Sequence edits in a minibinder against a Maritalea DUF6950 family protein

Target, the DUF6950 family protein (possibly one domain of it): MGTGIEFEWGRHDCAHHMAKAIRARHAEHPILHYLHEYEDEQSAKALLKRIGGLCTLLATHFEEISPLSARDGDIGVISAKGLEAGCVVRNGRAVGLAPFGEFILPVSRLTKAYRV

Starting binder: MSKSSSFKIKLFIEGEGEEVLISEEEFIELLRELLGGSRRKRRYAAQALEFLKPKEDDEAEIRIKNSDGEVYDITAENDGETLFIRIRKVKAQ

The two are predicted to dock like this:
Amino acid sequence: MGTGIEFEWGRHDCAHHMAKAIRARHAEHPILHYLHEYEDEQSAKALLKRIGGLCTLLATHFEEISPLSARDGDIGVISAKGLEAGCVVRNGRAVGLAPFGEFILPVSRLTKAYRV
Amino acid sequence: MSKSSSFKIKLFIEGEGEEVLISEEEFIELLRELLGGSRRKRRYAAQALEFLKPKEDDEAEIRIKNSDGEVYDITAENDGETLFIRIRKVKAQ
């Protein structure tokens, strides 16, 4: 389980959680600039609506791969009932940070995966 | 077919020594309180339950930290009919 970080839009959220994994392999990847384009829940939602959602954003910057091919350090999305939750593959599991807290789910729950 | 409220929930809170049968709505209210009790937190509590409903034989884990620094580990397993949830309070960080 994670560190017990309190969720905070614009500082400690699913995008910043994924960004740590992205920076580990691509210190200055262009997608990281989107972290500066929102500062709260409202602006984050407006940004994603303008882009067409998290999966659309990720697909324009990373190669989409089969969830079955995801490996540690890759990123993914779990989509359920209109929710898109970004996460990182770590120790064979999907790990992320959502407004309710940190989650660890089986990689079988990934709906999309992306090579970082 | 409706997917609402299909699970029975068996809840075990470590340190209390008792397992109880509750509804999904009752569990959402419990989570809302763990998240700090405001009305806005109900939506987050409902989202958390959605993540705790894995496919049959899946396991799911979440960790909740509220603004008071209280940390709760919540694990769930499901057998297709019943969602088995365990809650453990972790020391505040």
């Amino acid at each position: 389980m994670g560190t017990g970080i309190e969720f905070e839009w614009g500082r400690h959220d699913c995008a910043h959680h994924m960004a740590k994994a992205i920076r580990a392999r691509h210190a200055e990847h262009p997608i990281l600039h989107y972290l500066h384009e929102y500062e709260d829940e409202q602006s984050a939602k407006a940004l994603l609506k303008r882009i067409g959602g998290l999966c659309t954003l990720l697909a324009t910057h990373f190669e989409e791969i089969s969830p079955l091919s995801a490996r540690d350090g890759d990123i993914g999305v779990i989509s359920a009932k209109g929710l898109e939750a970004g996460c990182v593959v770590r120790n064979g599991r999907a790990v992320g940070l959502a407004p309710f807290g940190e989650f660890i789910l089986p990689v079988s729950r990934l709906t999309k995966a992306y090579r970082v | 077919m409706s997917k609402s409220s299909s699970f029975k929930i068996k809840l075990f809170i470590e340190g209390e020594g008792e397992e109880v049968l509750i509804s999904e709505e009752e569990f959402i209210e419990l989570l809302r309180e763990l998240l700090g009790g405001s009305r806005r937190k109900r939506r987050y509590a409902a989202q958390a339950l959605e993540f705790l409903k894995p496919k049959e034989d899946d396991e799911a884990e979440i960790r909740i930290k509220n603004s008071d620094g209280e940390v709760y580990d919540i694990t769930a397993e499901n057998d297709g009919e019943t969602l088995f949830i365990r809650i453990r309070k972790v020391k505040a960080q």

Nothing was assayed; all structures and effects on binding were predicted by a model.

1. The first variant was p.Lys53Trp/p.Glu59Phe. Binder Lys53, in a loop, had grazed target Arg109, and Glu59, in strand 3, had grazed target Pro106. The edits left the predicted stability of the complex about the same, and the starting binder remained the parent sequence. Trp53 stayed peripheral, while Phe59 lay against target Arg93, Ile104, Leu105 and Pro106 without evident benefit.

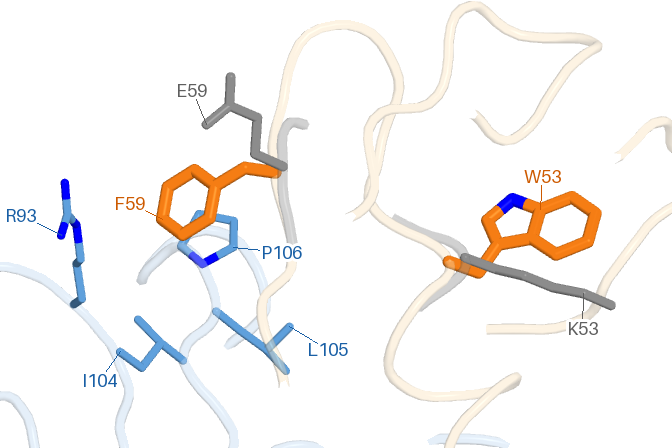
The p.Glu59Phe/p.Lys53Trp edits beside target Arg93, Ile104, Leu105 and Pro106, with old side chains gray, new ones orange and target residues blue. The close-ups each come from a single predicted structure, whose polar contacts are dashed; the discussion ignores those that don't recur across predictions.

2. In p.Phe51Glu/p.Glu59Leu, the second edit revisited that strand position, while the first replaced a helix 2 ring nestled against target Ala85, Phe100, Phe103 and Leu105. This variant was predicted to bind far worse and was discarded. Glu51 kept only Phe100 from that group, though it gained a salt bridge and backbone hydrogen bond to target Arg109. Leu59 skimmed target Ile104 and Pro106. Stripping water from a carboxylate beside a nonpolar patch may have outweighed the ion pair.

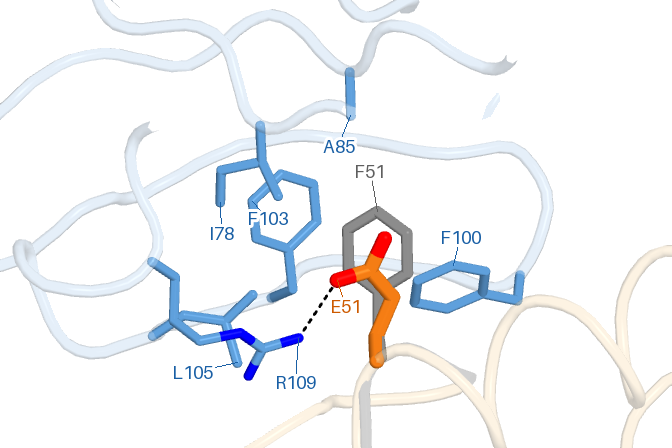
The p.Phe51Glu edit near target Phe100, Phe103, Leu105 and Arg109.

3. The edit p.Lys65Leu replaced a strand 3 lysine that touched target Gly4 and Ile5 and hydrogen-bonded to the Gly4 backbone. Predicted binding was preserved, and the parent sequence stayed. Leucine lost the hydrogen bond but extended its packing to target Glu6, perhaps an even exchange.

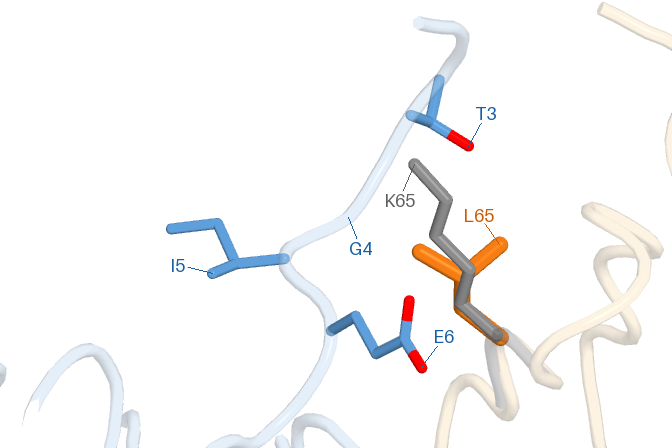
The p.Lys65Leu edit beside target Gly4, Ile5 and Glu6.

4. Before p.Ile62Met, the strand 3 isoleucine had rested on target Phe100 and Phe103. The modelled complex was about equally stable, and the edit was not kept. Methionine reached only Phe100, but new contacts from binder Gln47 to target Lys81 and binder Phe51 to target Ala80 may have compensated.

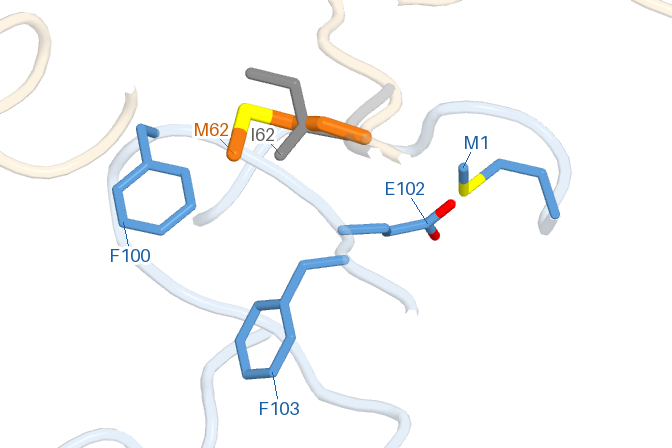
The p.Ile62Met edit near target Phe100 and Phe103.

5. The edit p.Asp58Glu lengthened a strand 3 side chain lying against target Pro106. The variant was predicted to bind better and became the parent sequence. Glu58 retained Pro106 and hydrogen-bonded to target Ser108, which binder Lys55 now also touched. The extra methylene probably brought the carboxylate within reach of the serine.

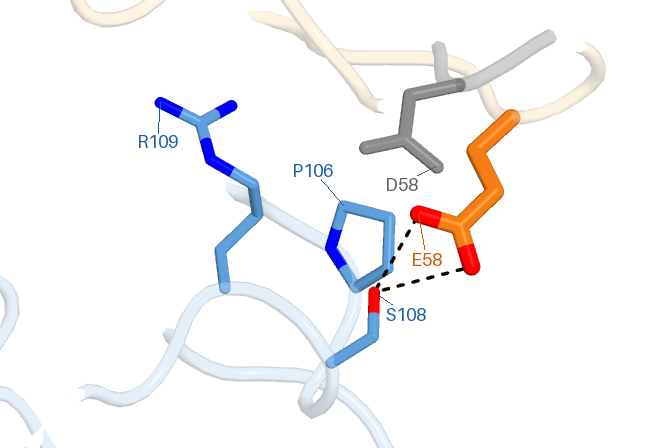
The p.Asp58Glu edit beside target Pro106, Ser108 and Arg109.

6. Next came p.Leu31Ile/p.Phe51Ala. Binder Leu31, in helix 1, had no stable target contact, whereas Phe51 now touched target Ile78, Leu83, Ala85, Phe100, Phe103 and Leu105. Predicted binding was enhanced, and both edits were carried forward. Ile31 remained off the interface. Ala51 kept just Phe100 and an existing backbone hydrogen bond to target Arg109. Binder Tyr44 and Gln47 gained hydrogen bonds to target Glu41 and the Gly82 backbone, respectively, and binder Glu50 met target Leu83. A smaller residue may have let helix 2 settle better, although neither edit was tested alone.

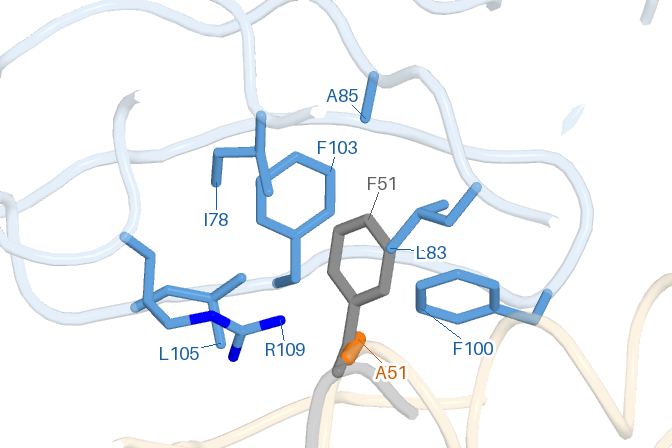
The p.Phe51Ala edit near target Leu83, Phe100, Phe103 and Leu105.

7. The variant p.Glu61Phe/p.Lys65Val altered strand 3 twice. Binder Glu61 had touched target Met1 and paired backbones with target Ile104; Lys65 had lain against target Gly4 and Ile5. The edits stabilized the modelled complex and entered the parent sequence. Phe61 kept the pairing and packed against Ile104, while Val65 added target Glu6. Binder Arg63 lost a hydrogen bond to target Gly2. Both new residues favor strands and offer nonpolar surface, so either could have contributed.

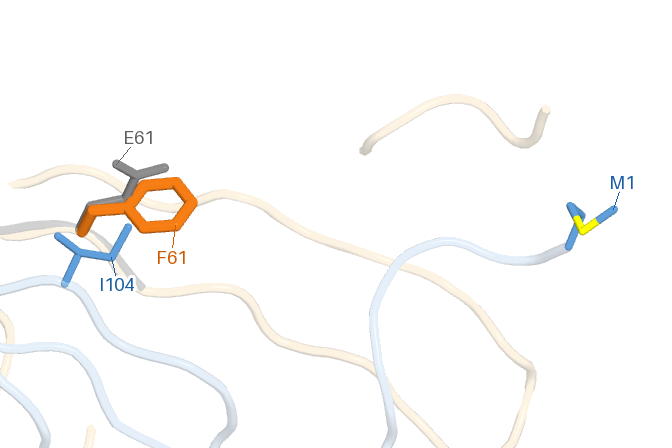
The p.Glu61Phe edit beside target Met1 and Ile104.

8. In p.Glu59Asp/p.Arg63Gly, the replaced residues had grazed target Pro106 and paired backbones with target Glu102, respectively. This variant was predicted to bind worse and was set aside. Gly63 maintained the pairing and Asp59 formed a salt bridge with target Arg93, so these contacts did not explain the decline. Glycine and aspartate are both poor strand formers and may have loosened strand 3.

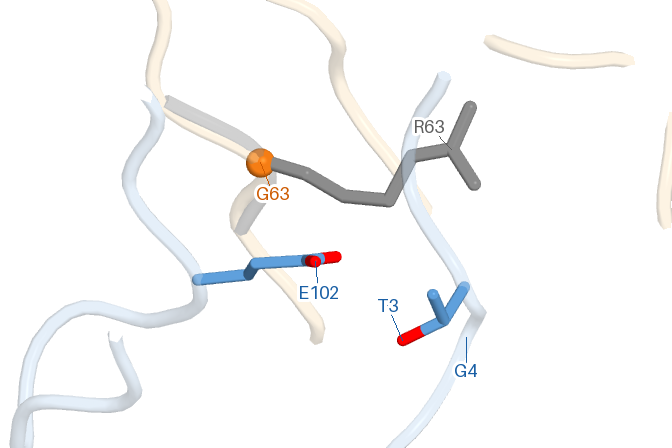
The p.Arg63Gly edit near target Thr3, Gly4 and Glu102.

9. Both edits in p.Arg43Asn/p.Ala51Gly fell in helix 2. Binder Arg43 had formed a salt bridge with target Glu41, close to the like-charged target Lys45, and Ala51 had touched target Phe100. Predicted binding was greatly diminished, and neither edit was kept. Both contacts vanished, as did those of binder Gln47, Glu50 and Lys53 with target Gly82, Leu83 and Arg109, respectively. A new salt bridge from Glu50 to target Lys81 apparently could not compensate, and glycine may also have weakened the helix.

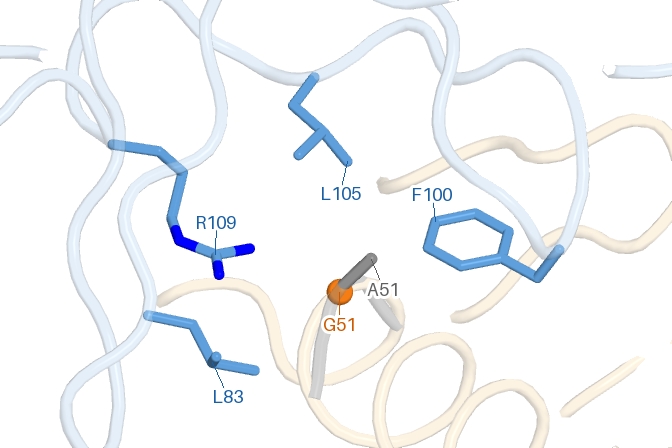
The p.Ala51Gly edit near target Leu83, Phe100, Leu105 and Arg109.

10. Before p.Ala48Val/p.Ile62Val, binder Ala48 in helix 2 had touched target Phe100, and Ile62 both target Phe100 and Phe103. The edits destabilized the modelled complex and were dropped. Both valines met Phe100, but Val62 lost Phe103, and binder Ala51 lost Phe100. Methionine at 62 had lost Phe103 without penalty, so crowding by the branched Val48 was a plausible, though unproven, cause.

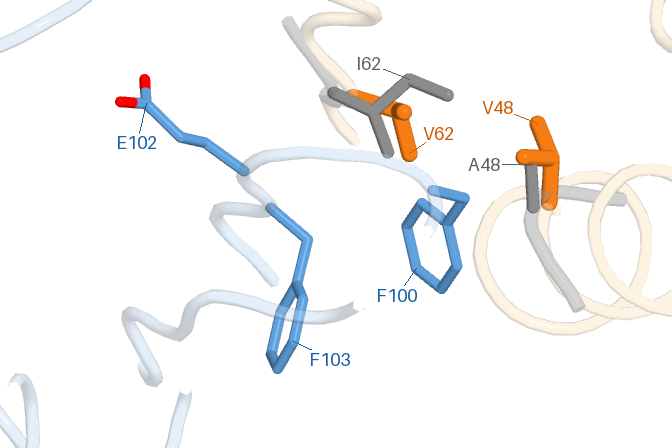
The p.Ile62Val/p.Ala48Val edits beside target Phe100 and Phe103.

11. The variant p.Leu35Glu/p.Pro54Lys replaced a helix 1 leucine resting on target Phe100 and a loop proline grazing target Arg109. It was predicted to bind far worse and was rejected. Both new residues only brushed those partners, and binder Gln47, Glu50 and Ala51 lost contact with target Gly82, Leu83 and Phe100, respectively. Binder Arg40 and Lys41 gained salt bridges to target Glu6 and Glu41. The charge beside Phe100 probably disturbed the nonpolar packing, although losing proline's rigidity could also have mattered.

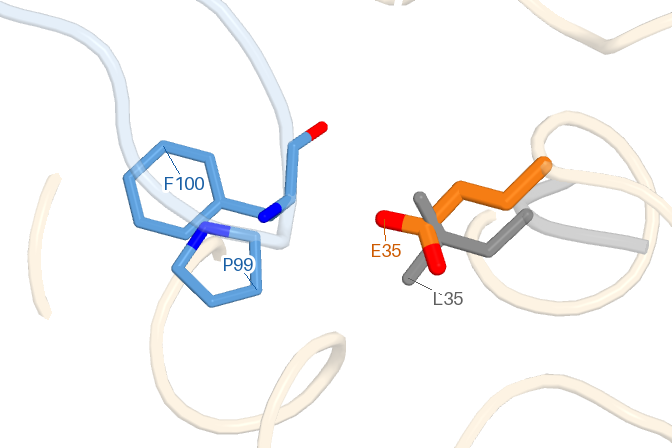
The p.Leu35Glu edit near target Pro99 and Phe100.

12. In p.Leu21Glu/p.Val65Ile, the original strand 2 leucine had no lasting target contact, and the valine had lain along target Gly4, Ile5 and Glu6. Predicted binding was preserved, with no change of parent sequence. Glu21 stayed clear of the target and Ile65 touched the same residues, suggesting that its extra carbon added little.

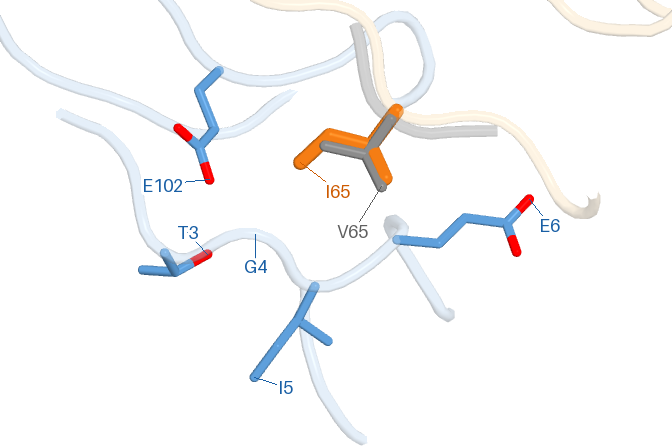
The p.Val65Ile edit beside target Gly4, Ile5 and Glu6.

13. The edit p.Leu35Met returned to the helix 1 contact with target Phe100. The predicted stability of the complex was essentially unchanged, and leucine was retained. Methionine maintained the contact, and binder Arg63 regained its hydrogen bond to target Gly2. Similar size and nonpolar character probably sufficed here.

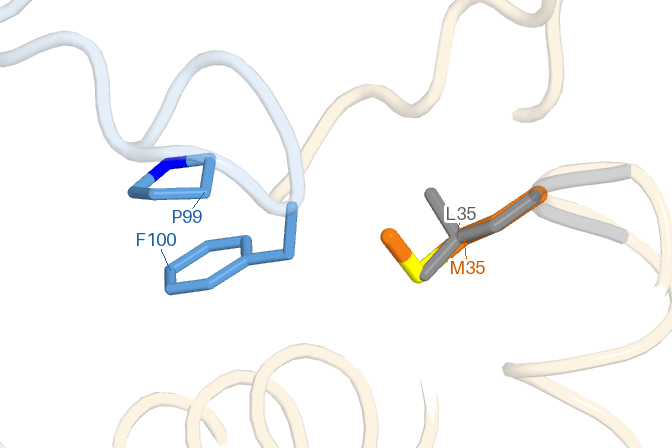
The p.Leu35Met edit near target Pro99 and Phe100.

14. The variant p.Ser67Lys/p.Ala92Pro changed two loop residues. Binder Ser67 had made a backbone hydrogen bond to target Glu6, while Ala92 had no regular partner. It was predicted to bind about as well and was not adopted. Lys67 only skimmed Glu6, forming no salt bridge, and Pro92 stayed off the interface. The lost bond seemed dispensable.

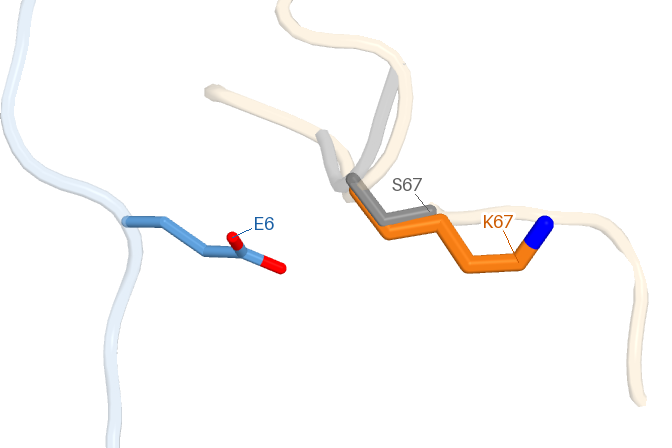
The p.Ser67Lys edit beside target Glu6.

15. Before p.Glu50Pro, the helix 2 glutamate had touched target Lys81 and Leu83, with its backbone bonded to target Arg109. Predicted binding was diminished, and glutamate stayed. Pro50 lost Lys81, and binder Gln47 lost target Gly82 and Leu83, although binder Tyr44 gained a hydrogen bond to target Trp9. Proline lacks an amide hydrogen and probably distorted the helix.

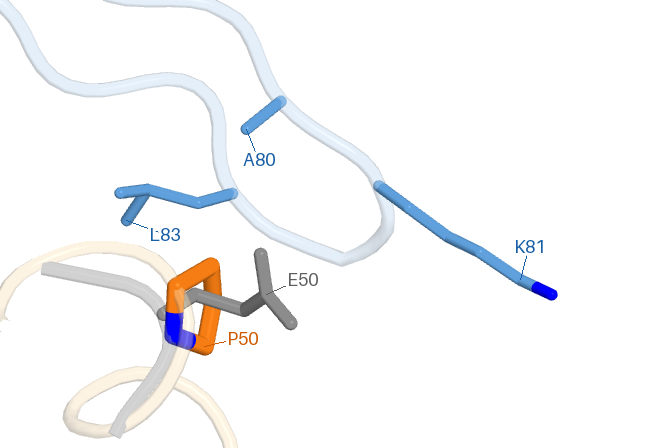
The p.Glu50Pro edit near target Ala80, Lys81 and Leu83.

16. The variant p.Arg43Lys/p.Lys55Arg exchanged basic residues. Binder Arg43 had paired with target Glu41, and loop residue Lys55 had touched target Ser108 and hydrogen-bonded to its backbone. The modelled complex was about as stable, so the parent sequence stood. These interactions all persisted, suggesting that either long, positive side chain served.

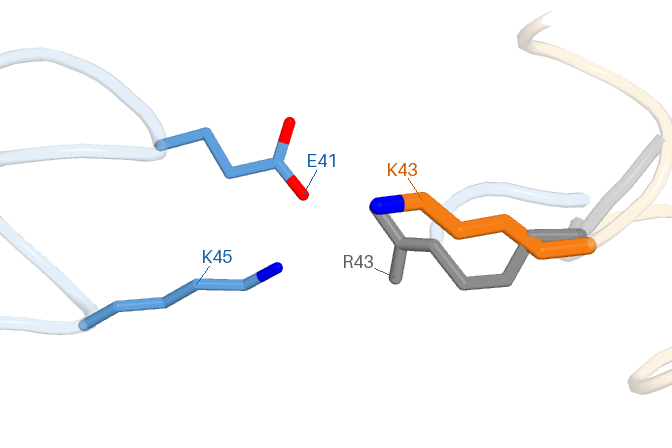
The p.Arg43Lys edit beside target Glu41 and Lys45.

17. The edit p.Ala48Phe enlarged a small side chain facing target Phe100. The variant was predicted to bind worse and was discarded. Phe48 still touched Phe100, but binder Arg43, Gln47 and Glu50 lost their links to target Glu41, Gly82 and Leu83, respectively, and the latter two binder residues picked up target Ala80. The ring probably displaced helix 2, consistent with the earlier valine result.

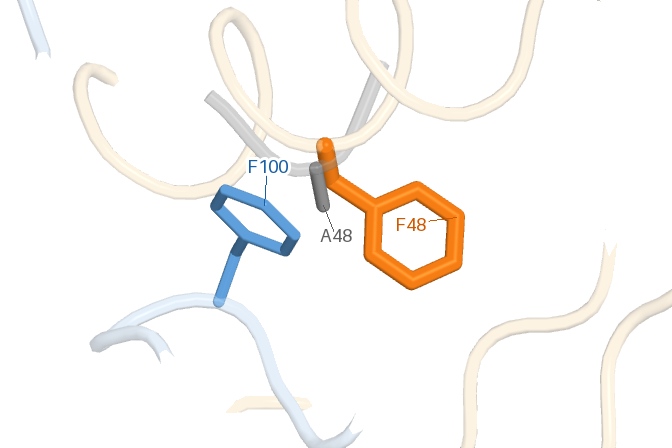
The p.Ala48Phe edit beside target Phe100.

18. Before p.Gln47Glu, the helix 2 glutamine had lain against target Leu83 and Phe100 and hydrogen-bonded to the target Gly82 backbone. Predicted binding was preserved, and the edit was not carried forward. Glu47 lost the bond but kept the packing, which therefore seemed the more important role.

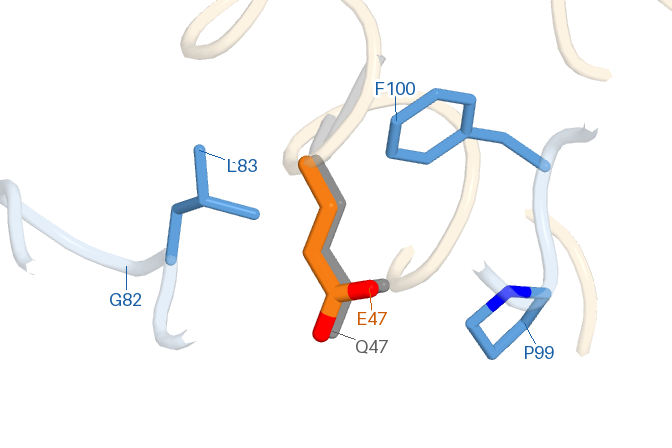
The p.Gln47Glu edit near target Gly82, Leu83 and Phe100.

19. The edit p.Val71Ile concerned a strand 4 residue with no persistent target contact. It left the modelled complex about as stable and was not kept. Ile71 just reached target Gly4, apparently too lightly to matter.

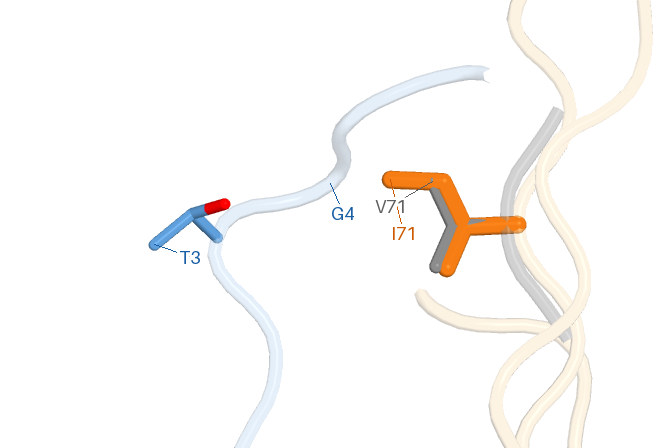
The p.Val71Ile edit near target Thr3 and Gly4.

The best design was variant 7, carrying p.Leu31Ile/p.Phe51Ala/p.Asp58Glu/p.Glu61Phe/p.Lys65Val. It was predicted to bind far better than the starting binder, with a confidently modelled interface.

Final binder: MSKSSSFKIKLFIEGEGEEVLISEEEFIELIRELLGGSRRKRRYAAQALEALKPKEDEEAFIRIVNSDGEVYDITAENDGETLFIRIRKVKAQ

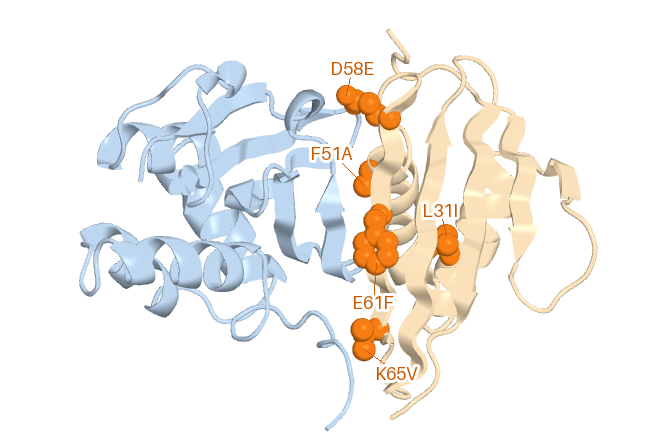
The final complex, with the target pale blue, the binder pale orange and side chains differing from the start as orange spheres.

The predictions favored a close, largely nonpolar fit around target Phe100: leucine or methionine at binder position 35, alanine at 48 and 51, and isoleucine or methionine at 62, with Tyr44 and Gln47 alongside. They also favored pairing strand 3 with target Glu102 and Ile104, with phenylalanine at 61 and valine or isoleucine at 65, although those gains were not separated. At the edges, they favored glutamate at binder position 58 to reach target Ser108 and a basic residue at 43 facing target Glu41. They argued against bulk at 48 and proline at 50 and, on evidence from paired edits, against acids at 35 or 51 and glycine at 51 or 63. New salt bridges did not rescue variants whose packing around Phe100 had been disrupted.